# An antibody Fv against a bacterial DUF5659 protein

The surface covered by this antibody is a stretch of helix and the loop that follows it, mixing small hydrophobic side chains with polar and charged ones. It belongs to a bacterial DUF5659 domain-containing protein, of which the sequence shown may be only one domain.

Target: MNSSDNVQRNYETTDLTLASFLRCRDLQIADIKRQNGRTVFVFGDSPQLRQAVIDYANDAEVCVRSFCATMRDLKAITR

Starting Fv: VH: QVQLQQSGPELVRPGASVKISCKASGYTFTVKLMNWVKQRPGQGLEWIGWIYPLDGYIKYNEKFKGKATLTVDKSSSTAFMQLSSLTSEDSAVYFCATSRFRGLAYWGQGTTVTVSS VL: DIVMTQAAFSNPVTLGTSASISCRSSKSLNSSNGNTSLYWYLQRPGQSPQLLIYRVSNRFSGVPDRFSGSGSGTDFALRISRVEAEDVGVYYCGQALDNVLTFGTGTKLELK

Predicted structure:
Amino acid sequence: MNSSDNVQRNYETTDLTLASFLRCRDLQIADIKRQNGRTVFVFGDSPQLRQAVIDYANDAEVCVRSFCATMRDLKAITR
Amino acid sequence: QVQLQQSGPELVRPGASVKISCKASGYTFTVKLMNWVKQRPGQGLEWIGWIYPLDGYIKYNEKFKGKATLTVDKSSSTAFMQLSSLTSEDSAVYFCATSRFRGLAYWGQGTTVTVSS
Amino acid sequence: DIVMTQAAFSNPVTLGTSASISCRSSKSLNSSNGNTSLYWYLQRPGQSPQLLIYRVSNRFSGVPDRFSGSGSGTDFALRISRVEAEDVGVYYCGQALDNVLTFGTGTKLELK
């Protein structure tokens, strides 16, 4: 029943480091919005996204060079 | 320095509810899971669940669904656990803990809950 | 759920000798990324638990080098060389596979 309600939903965050981690887990940014001078990174909500968010919150490892490069790229977009 | 300061001991009656708190400092509260752990007198550790303060997402140990309710107040960097329909089995020390390297590296001092008639 | 099994008591040890505490999981704790989410905690009398070892064999900050962890898959051990009086307490193994935590029942370290 809940699985049959697989309507695409969005996960939004203004947290640059979280967004960078999600990108390092190959989760694609679906949209980038500006709200009240803040950049909002939009991802498609999915079980994989939820797992990655929780991994981030539980001190998951990431390839440092890739993470830093990703964060630099995303930060350039938020200017 | 990471610190988790818990609220003081609680003496409560069966059937009542209690809410205990865990105030975090020394790190960014919203970006780490907050875990809760139960220890009955003379017994081992039981994981209750965690809450992700950033978005309020919660994972419970199935044993504690319906017993424990986890919440946060981001503005005060404080996590809460409410225990409902208290029985003598709920008499325990309750710890909050947060992780490093996925292990529970930082622990509160514990809050003793005593359920007595 | 993953069950973590420990004996309730270690073999009693003399100060300055070594002790070994075993932990077994009901399922392999190996993960696809090569990290094994197996942890050791010490709870001294009247205190909160403290993390000793993370990911099988890594000492957490401030933990003396006489503590070492080993193992893989389902079988793990904590070794304490040169046991000191402050090492008395209950040792818990714990797992955190898939961000769900289970603790062993604890092993009490006793001195002769």

All structures and effects described here are computed, with binding judged at the predicted interface, and none is measured. Numbering is sequential along each chain, and antibody residues carry the prefix VH or VL.

In the starting model, VH L33, W50, Y52 and Y57 gather around target I54, with target R50, V53 and A57 alongside. VH CDR3 meets target D55, N58 and D59, and VL CDR1 and CDR2 reach target E61. Each variant is made from, and compared with, the best design so far, called the parent.

Variant 1. VH F101Y leaves predicted binding unchanged. This CDR3 residue makes a backbone hydrogen bond with target D59, as either phenylalanine or tyrosine. The added hydroxyl finds no partner on the target, and the parent is retained.

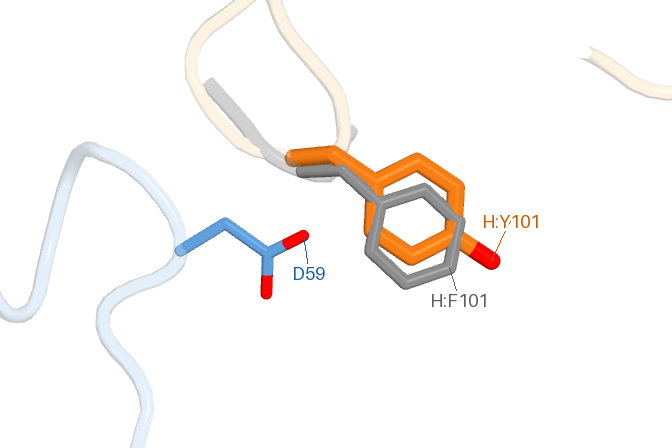
VH F101Y beside target D59, with the old side chain in gray, the new one in orange and the target in blue. Each close-up shows one of several predicted models, with close polar atoms joined by dashes; only those that persist from model to model count as bonds in the text.

Variant 2. With VL R55N, the Fv is about as likely to bind as before, by the model. The CDR2 arginine lies against target E61 and forms a salt bridge with it, whereas the shorter, neutral asparagine hardly reaches it. The ion pair apparently contributes little, as is common where water competes for the charges. Arginine stays.

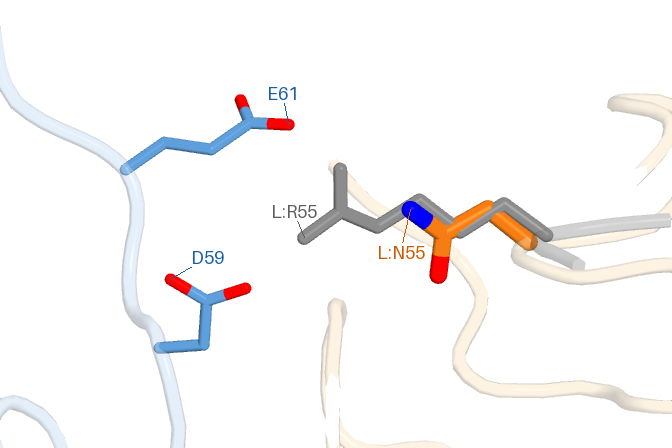
VL R55N with target D59 and E61.

Variant 3. VH Y52W reduces predicted binding. The CDR2 tyrosine rests on target V53, I54 and A57, the hydrophobic face of the helix. With tryptophan the complex cannot be modelled reliably, so its contacts are unknown. The fused rings may be too large for this site, and the substitution is dropped.

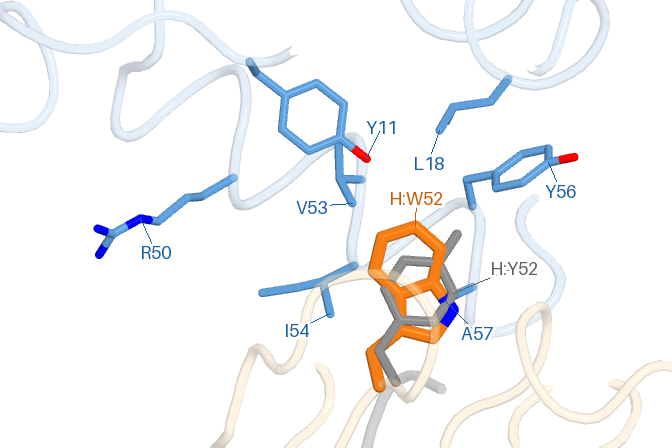
VH Y52W among target Y11, R50, V53, I54 and A57.

Variant 4. VH K32M + Y57F is computed to be neutral. In CDR1, methionine only grazes target A57, as lysine does. In CDR2, phenylalanine keeps the tyrosine's contact with target R50 but loses target I54, as do VH L33 and Y52. Meanwhile VH D55 meets target Y11, and VH R100 pairs with target D59. Gains and losses may offset each other, and neither substitution is kept.

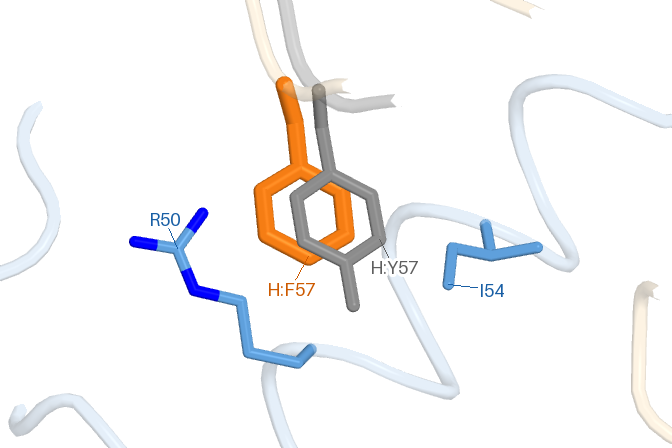
VH Y57F with target R50 and I54.

Variant 5. For VH Y57E + R100Y, predicted binding is much weaker. In the parent, VH Y57 covers target R50 and I54, while VH R100, in CDR3, only brushes target D59. The variant has no dependable modelled arrangement. Glutamate might seem a natural partner for target R50, but it removes a ring from a hydrophobic contact, and tyrosine removes a positive charge near an acidic loop. Either could be responsible, and both are discarded.

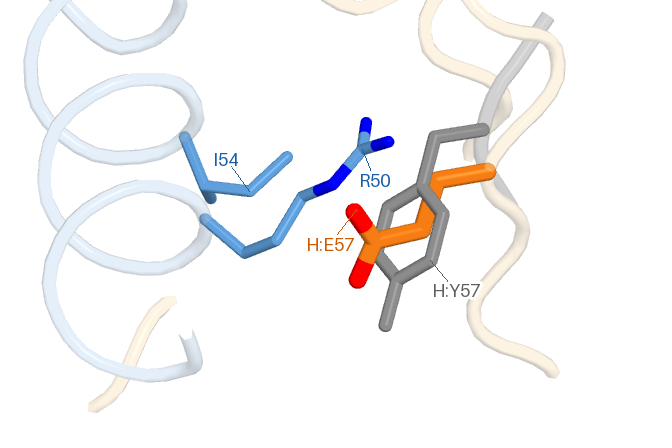
VH Y57E with target R50 and I54.

Variant 6. VH R102Q + VL N99L makes the Fv less likely to bind, by the model. These CDR3 residues both serve target D55 and N58 in the parent. VH R102 forms a salt bridge with the former and lies against the latter, and VL N99 hydrogen-bonds to both. Glutamine has no charge and leucine no polar group, so this patch may be left short of partners. The variant's placement is too uncertain to confirm that, and the parent stands.

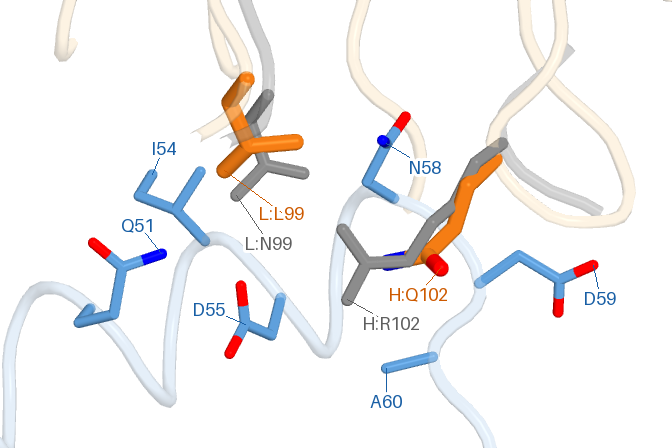
VH R102Q + VL N99L around target Q51, I54, D55 and N58.

Variant 7. VH Y52F + Y57W improves predicted binding. VH F52 keeps the tyrosine's contacts with target V53 and A57, though not I54, and the broader VH W57 spans target R50 and V53. Elsewhere, VH K32 and R100 form salt bridges with target D59, and VH R102 moves away from the like charge of target R25. Better coverage of the helix and better charge pairing are both plausible causes, and the two substitutions cannot be credited separately. This variant becomes the parent.

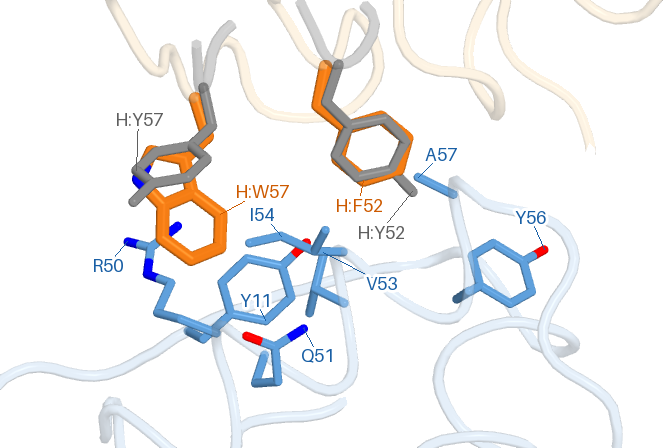
VH Y52F + Y57W with target Y11, R50, V53, I54 and A57.

Variant 8. VH L33P has no clear effect on predicted binding. The CDR1 leucine touches target A57 and N58, and proline keeps these contacts while adding target I54. Nearby, VH K32 gains a hydrogen bond to the backbone of target A57, while VL N99 loses one to target Q51. Either nonpolar side chain seems to serve here, and leucine is retained.

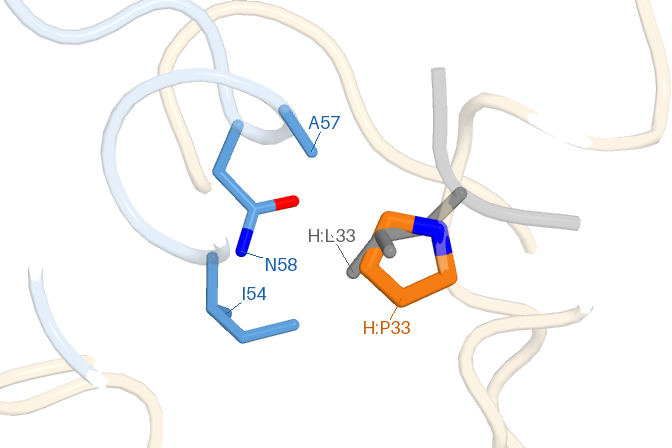
VH L33P with target I54, A57 and N58.

Variant 9. VH D55H is computed to be favorable. In the current parent, this CDR2 aspartate touches and hydrogen-bonds to target Y11, on a strand beside the helix. Histidine does the same, so the local contacts do not by themselves explain the gain. An imidazole may suit the tyrosine ring better than a carboxylate does. Contacts also change farther away, where VL N35 and R55 engage target E61 and VH K32 loses its salt bridge. Histidine is carried forward.

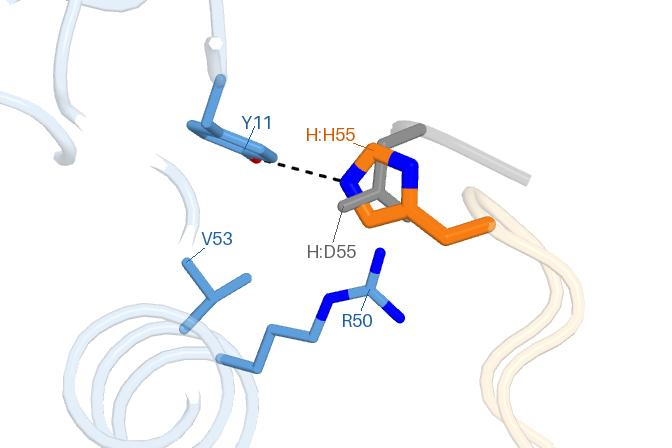
VH D55H with target Y11, R50 and V53.

Variant 10. VH W57I greatly reduces predicted binding. The parent's tryptophan lies across target Y11, R50, V53 and I54, linking the strand and the helix, and with isoleucine no reliable complex emerges. Hydrophobicity alone appears insufficient, probably because a short, branched side chain cannot cover the same area as a flat ring system. Tryptophan stays.

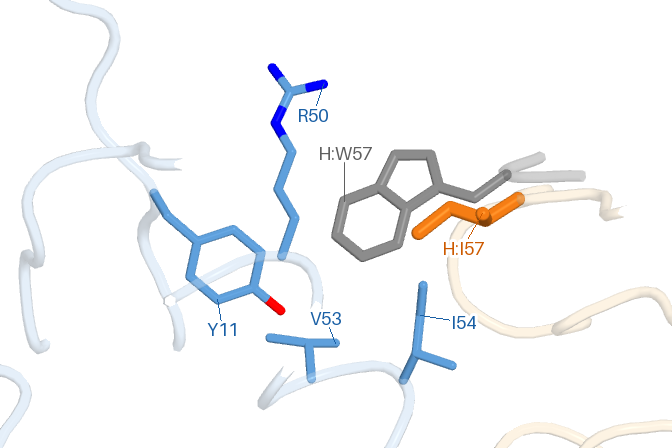
VH W57I with target Y11, R50, V53 and I54.

Variant 11. After VL N35Y, predicted binding is essentially the same. The CDR1 asparagine hydrogen-bonds to target E61, while tyrosine makes only glancing contact. As in variant 2, a polar interaction with this glutamate seems dispensable. The parent is retained.

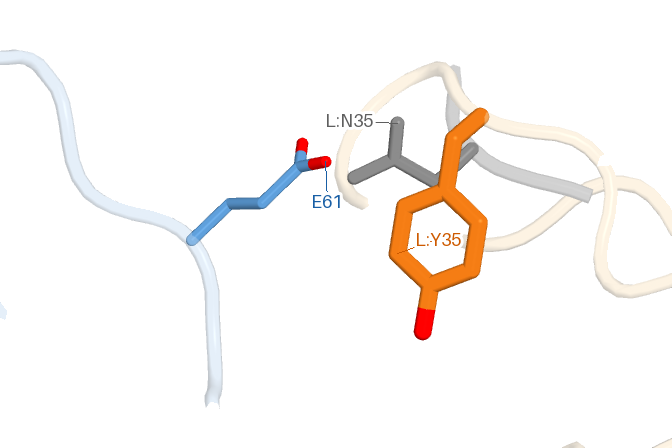
VL N35Y beside target E61.

Variant 12. VH H55L weakens predicted binding. Leucine still touches target Y11 but cannot hydrogen-bond to it, as histidine and aspartate do. The Fv also shifts on the target, losing the backbone hydrogen bond from VH F101 to target D59 and the VL contacts with target E61. The bond to target Y11 may help hold the whole interface in register, so the preference here seems to be for a polar group. Histidine stays.

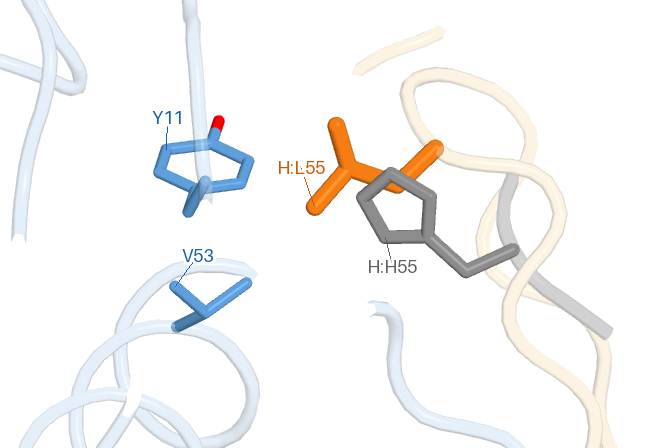
VH H55L with target Y11 and V53.

Variant 13. VL N35R leaves the Fv neither more nor less likely to bind, by the model. Arginine replaces the asparagine's hydrogen bond to target E61 with a salt bridge and closer packing, while VL R55 loses its own packing there. Even an added complementary charge brings no evident benefit at this edge of the site, and it is not adopted.

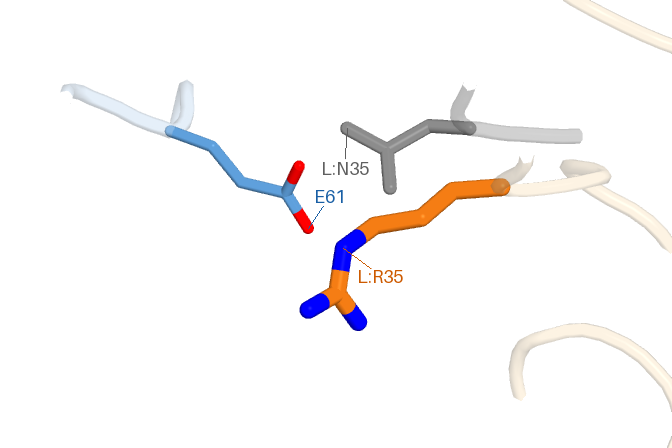
VL N35R beside target E61.

Variant 14. With VH R102Y, predicted binding is stronger. The arginine forms a salt bridge with target D55 and touches target N58. Tyrosine lies along target I54, D55 and N58, hydrogen-bonds to target Q51 and D55, and makes a backbone hydrogen bond with target N58. A ring tipped with a hydroxyl seems well matched to this partly nonpolar, partly polar side of the helix. VH K32 and R100 also engage target D59 more closely, while VL contacts with target E61 are lost. This variant becomes the parent.

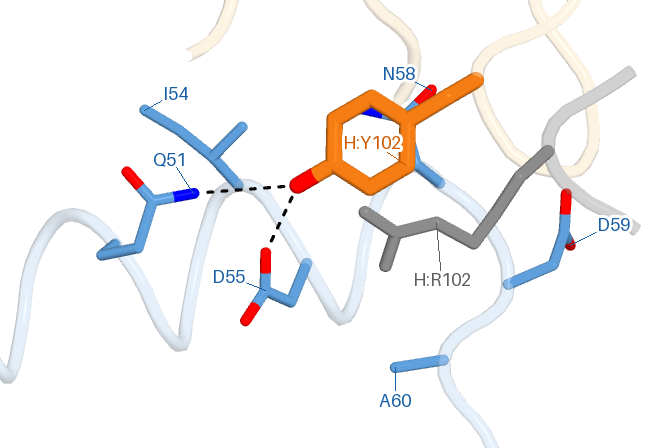
VH R102Y with target Q51, I54, D55 and N58.

Variant 15. VH R100G is computed to be strongly unfavorable. The arginine lies against target D59 and forms a salt bridge with it, whereas glycine scarcely meets the target. VH Y102 also loses its contacts with target Q51 and I54 and its hydrogen bond to target D55. The cost probably reflects both the missing ion pair and a more flexible CDR3 that no longer positions the tyrosine. Arginine is retained.

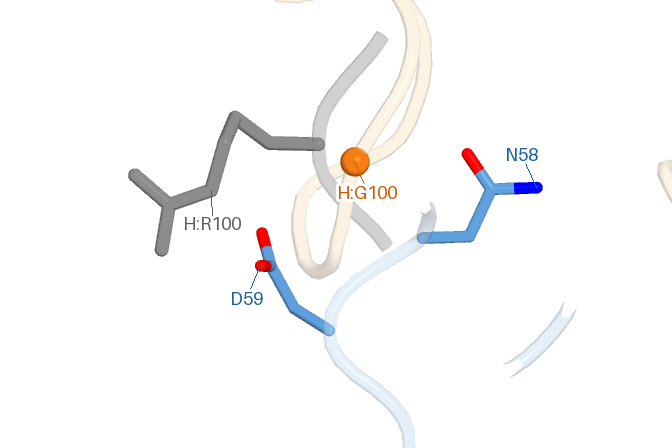
VH R100G with target N58 and D59.

Variant 16. For VH F52L + F101Y, predicted binding is reduced. Leucine largely loses the phenylalanine's contact with target V53 and A57. VH Y101 preserves the backbone bonds to target N58 and D59 and the packing on D59, although neighboring VH Y102 loses its backbone bond. Since VH F101Y alone is neutral in variant 1, albeit in an earlier parent, the missing ring at VH 52 is the likelier cause. Neither substitution is kept.

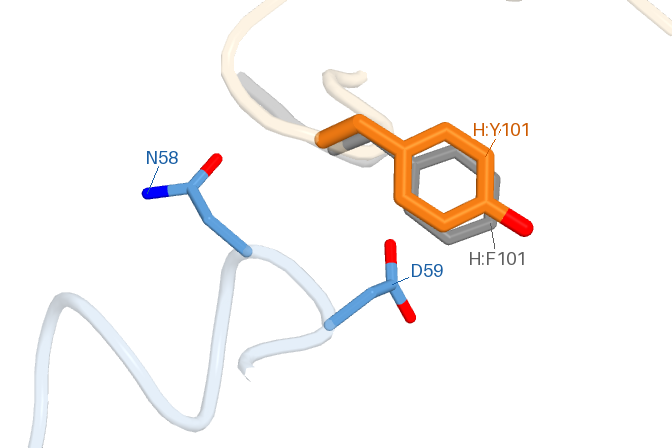
VH F101Y with target N58 and D59.

Variant 17. VH Y102K makes binding less likely, by the model. Of the tyrosine's contacts, lysine keeps only the packing on target N58, and despite its charge it forms no salt bridge with target D55. VH K32 also loses its bonds to target A57 and D59. A slender, flexible chain seems a poor replacement for the ring and hydroxyl, and tyrosine stays.

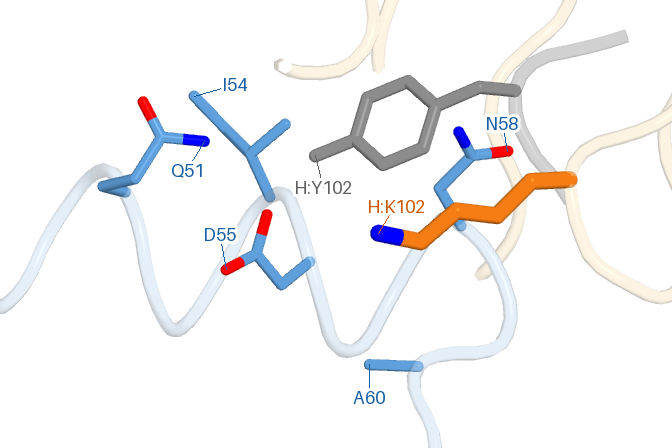
VH Y102K with target Q51, I54, D55 and N58.

Variant 18. VH Y102D also gives weaker predicted binding. Aspartate touches and hydrogen-bonds to target N58 but loses the tyrosine's contacts with target Q51, I54 and D55. It may also be repelled by target D55. With both charges faring worse than tyrosine, reach and shape appear to matter more here than charge. The parent is retained.

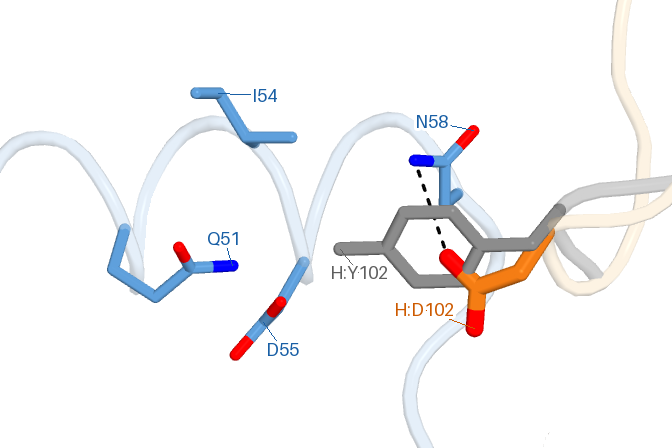
VH Y102D with target Q51, I54, D55 and N58.

The best design overall is variant 14, which carries VH Y52F + D55H + Y57W + R102Y and the original VL. Its predicted binding is much stronger than that of the starting Fv, although the modelled interface is only moderately certain.

Final Fv: VH: QVQLQQSGPELVRPGASVKISCKASGYTFTVKLMNWVKQRPGQGLEWIGWIFPLHGWIKYNEKFKGKATLTVDKSSSTAFMQLSSLTSEDSAVYFCATSRFYGLAYWGQGTTVTVSS VL: DIVMTQAAFSNPVTLGTSASISCRSSKSLNSSNGNTSLYWYLQRPGQSPQLLIYRVSNRFSGVPDRFSGSGSGTDFALRISRVEAEDVGVYYCGQALDNVLTFGTGTKLELK

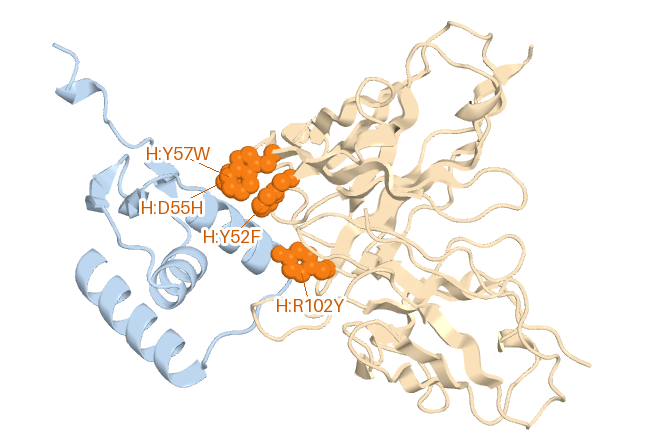
The final complex, with the target in pale blue, the Fv in pale orange and the side chains that differ from the start as orange spheres.

For this target, the predictions favor VH aromatic rings along the helix, each fitted to its site. Phenylalanine at VH 52 covers target V53 and A57, and tryptophan at VH 57 spans target Y11, R50, V53 and I54, with VH W50 also resting on I54. Tyrosine at VH 102 combines packing with hydrogen bonds to target Q51 and D55. Polar partners complete the modelled site: histidine at VH 55 for target Y11, VH S99 and the CDR3 backbone for target N58, and arginine at VH 100, joined by VH K32, for target D59.

The same predictions argue against tryptophan, and probably leucine, at VH 52, and against leucine at VH 55, isoleucine at VH 57, glycine at VH 100 and a charged side chain at VH 102. They show tolerance for proline at VH 33 and tyrosine at VH 101, and little to be gained from VL contacts with target E61.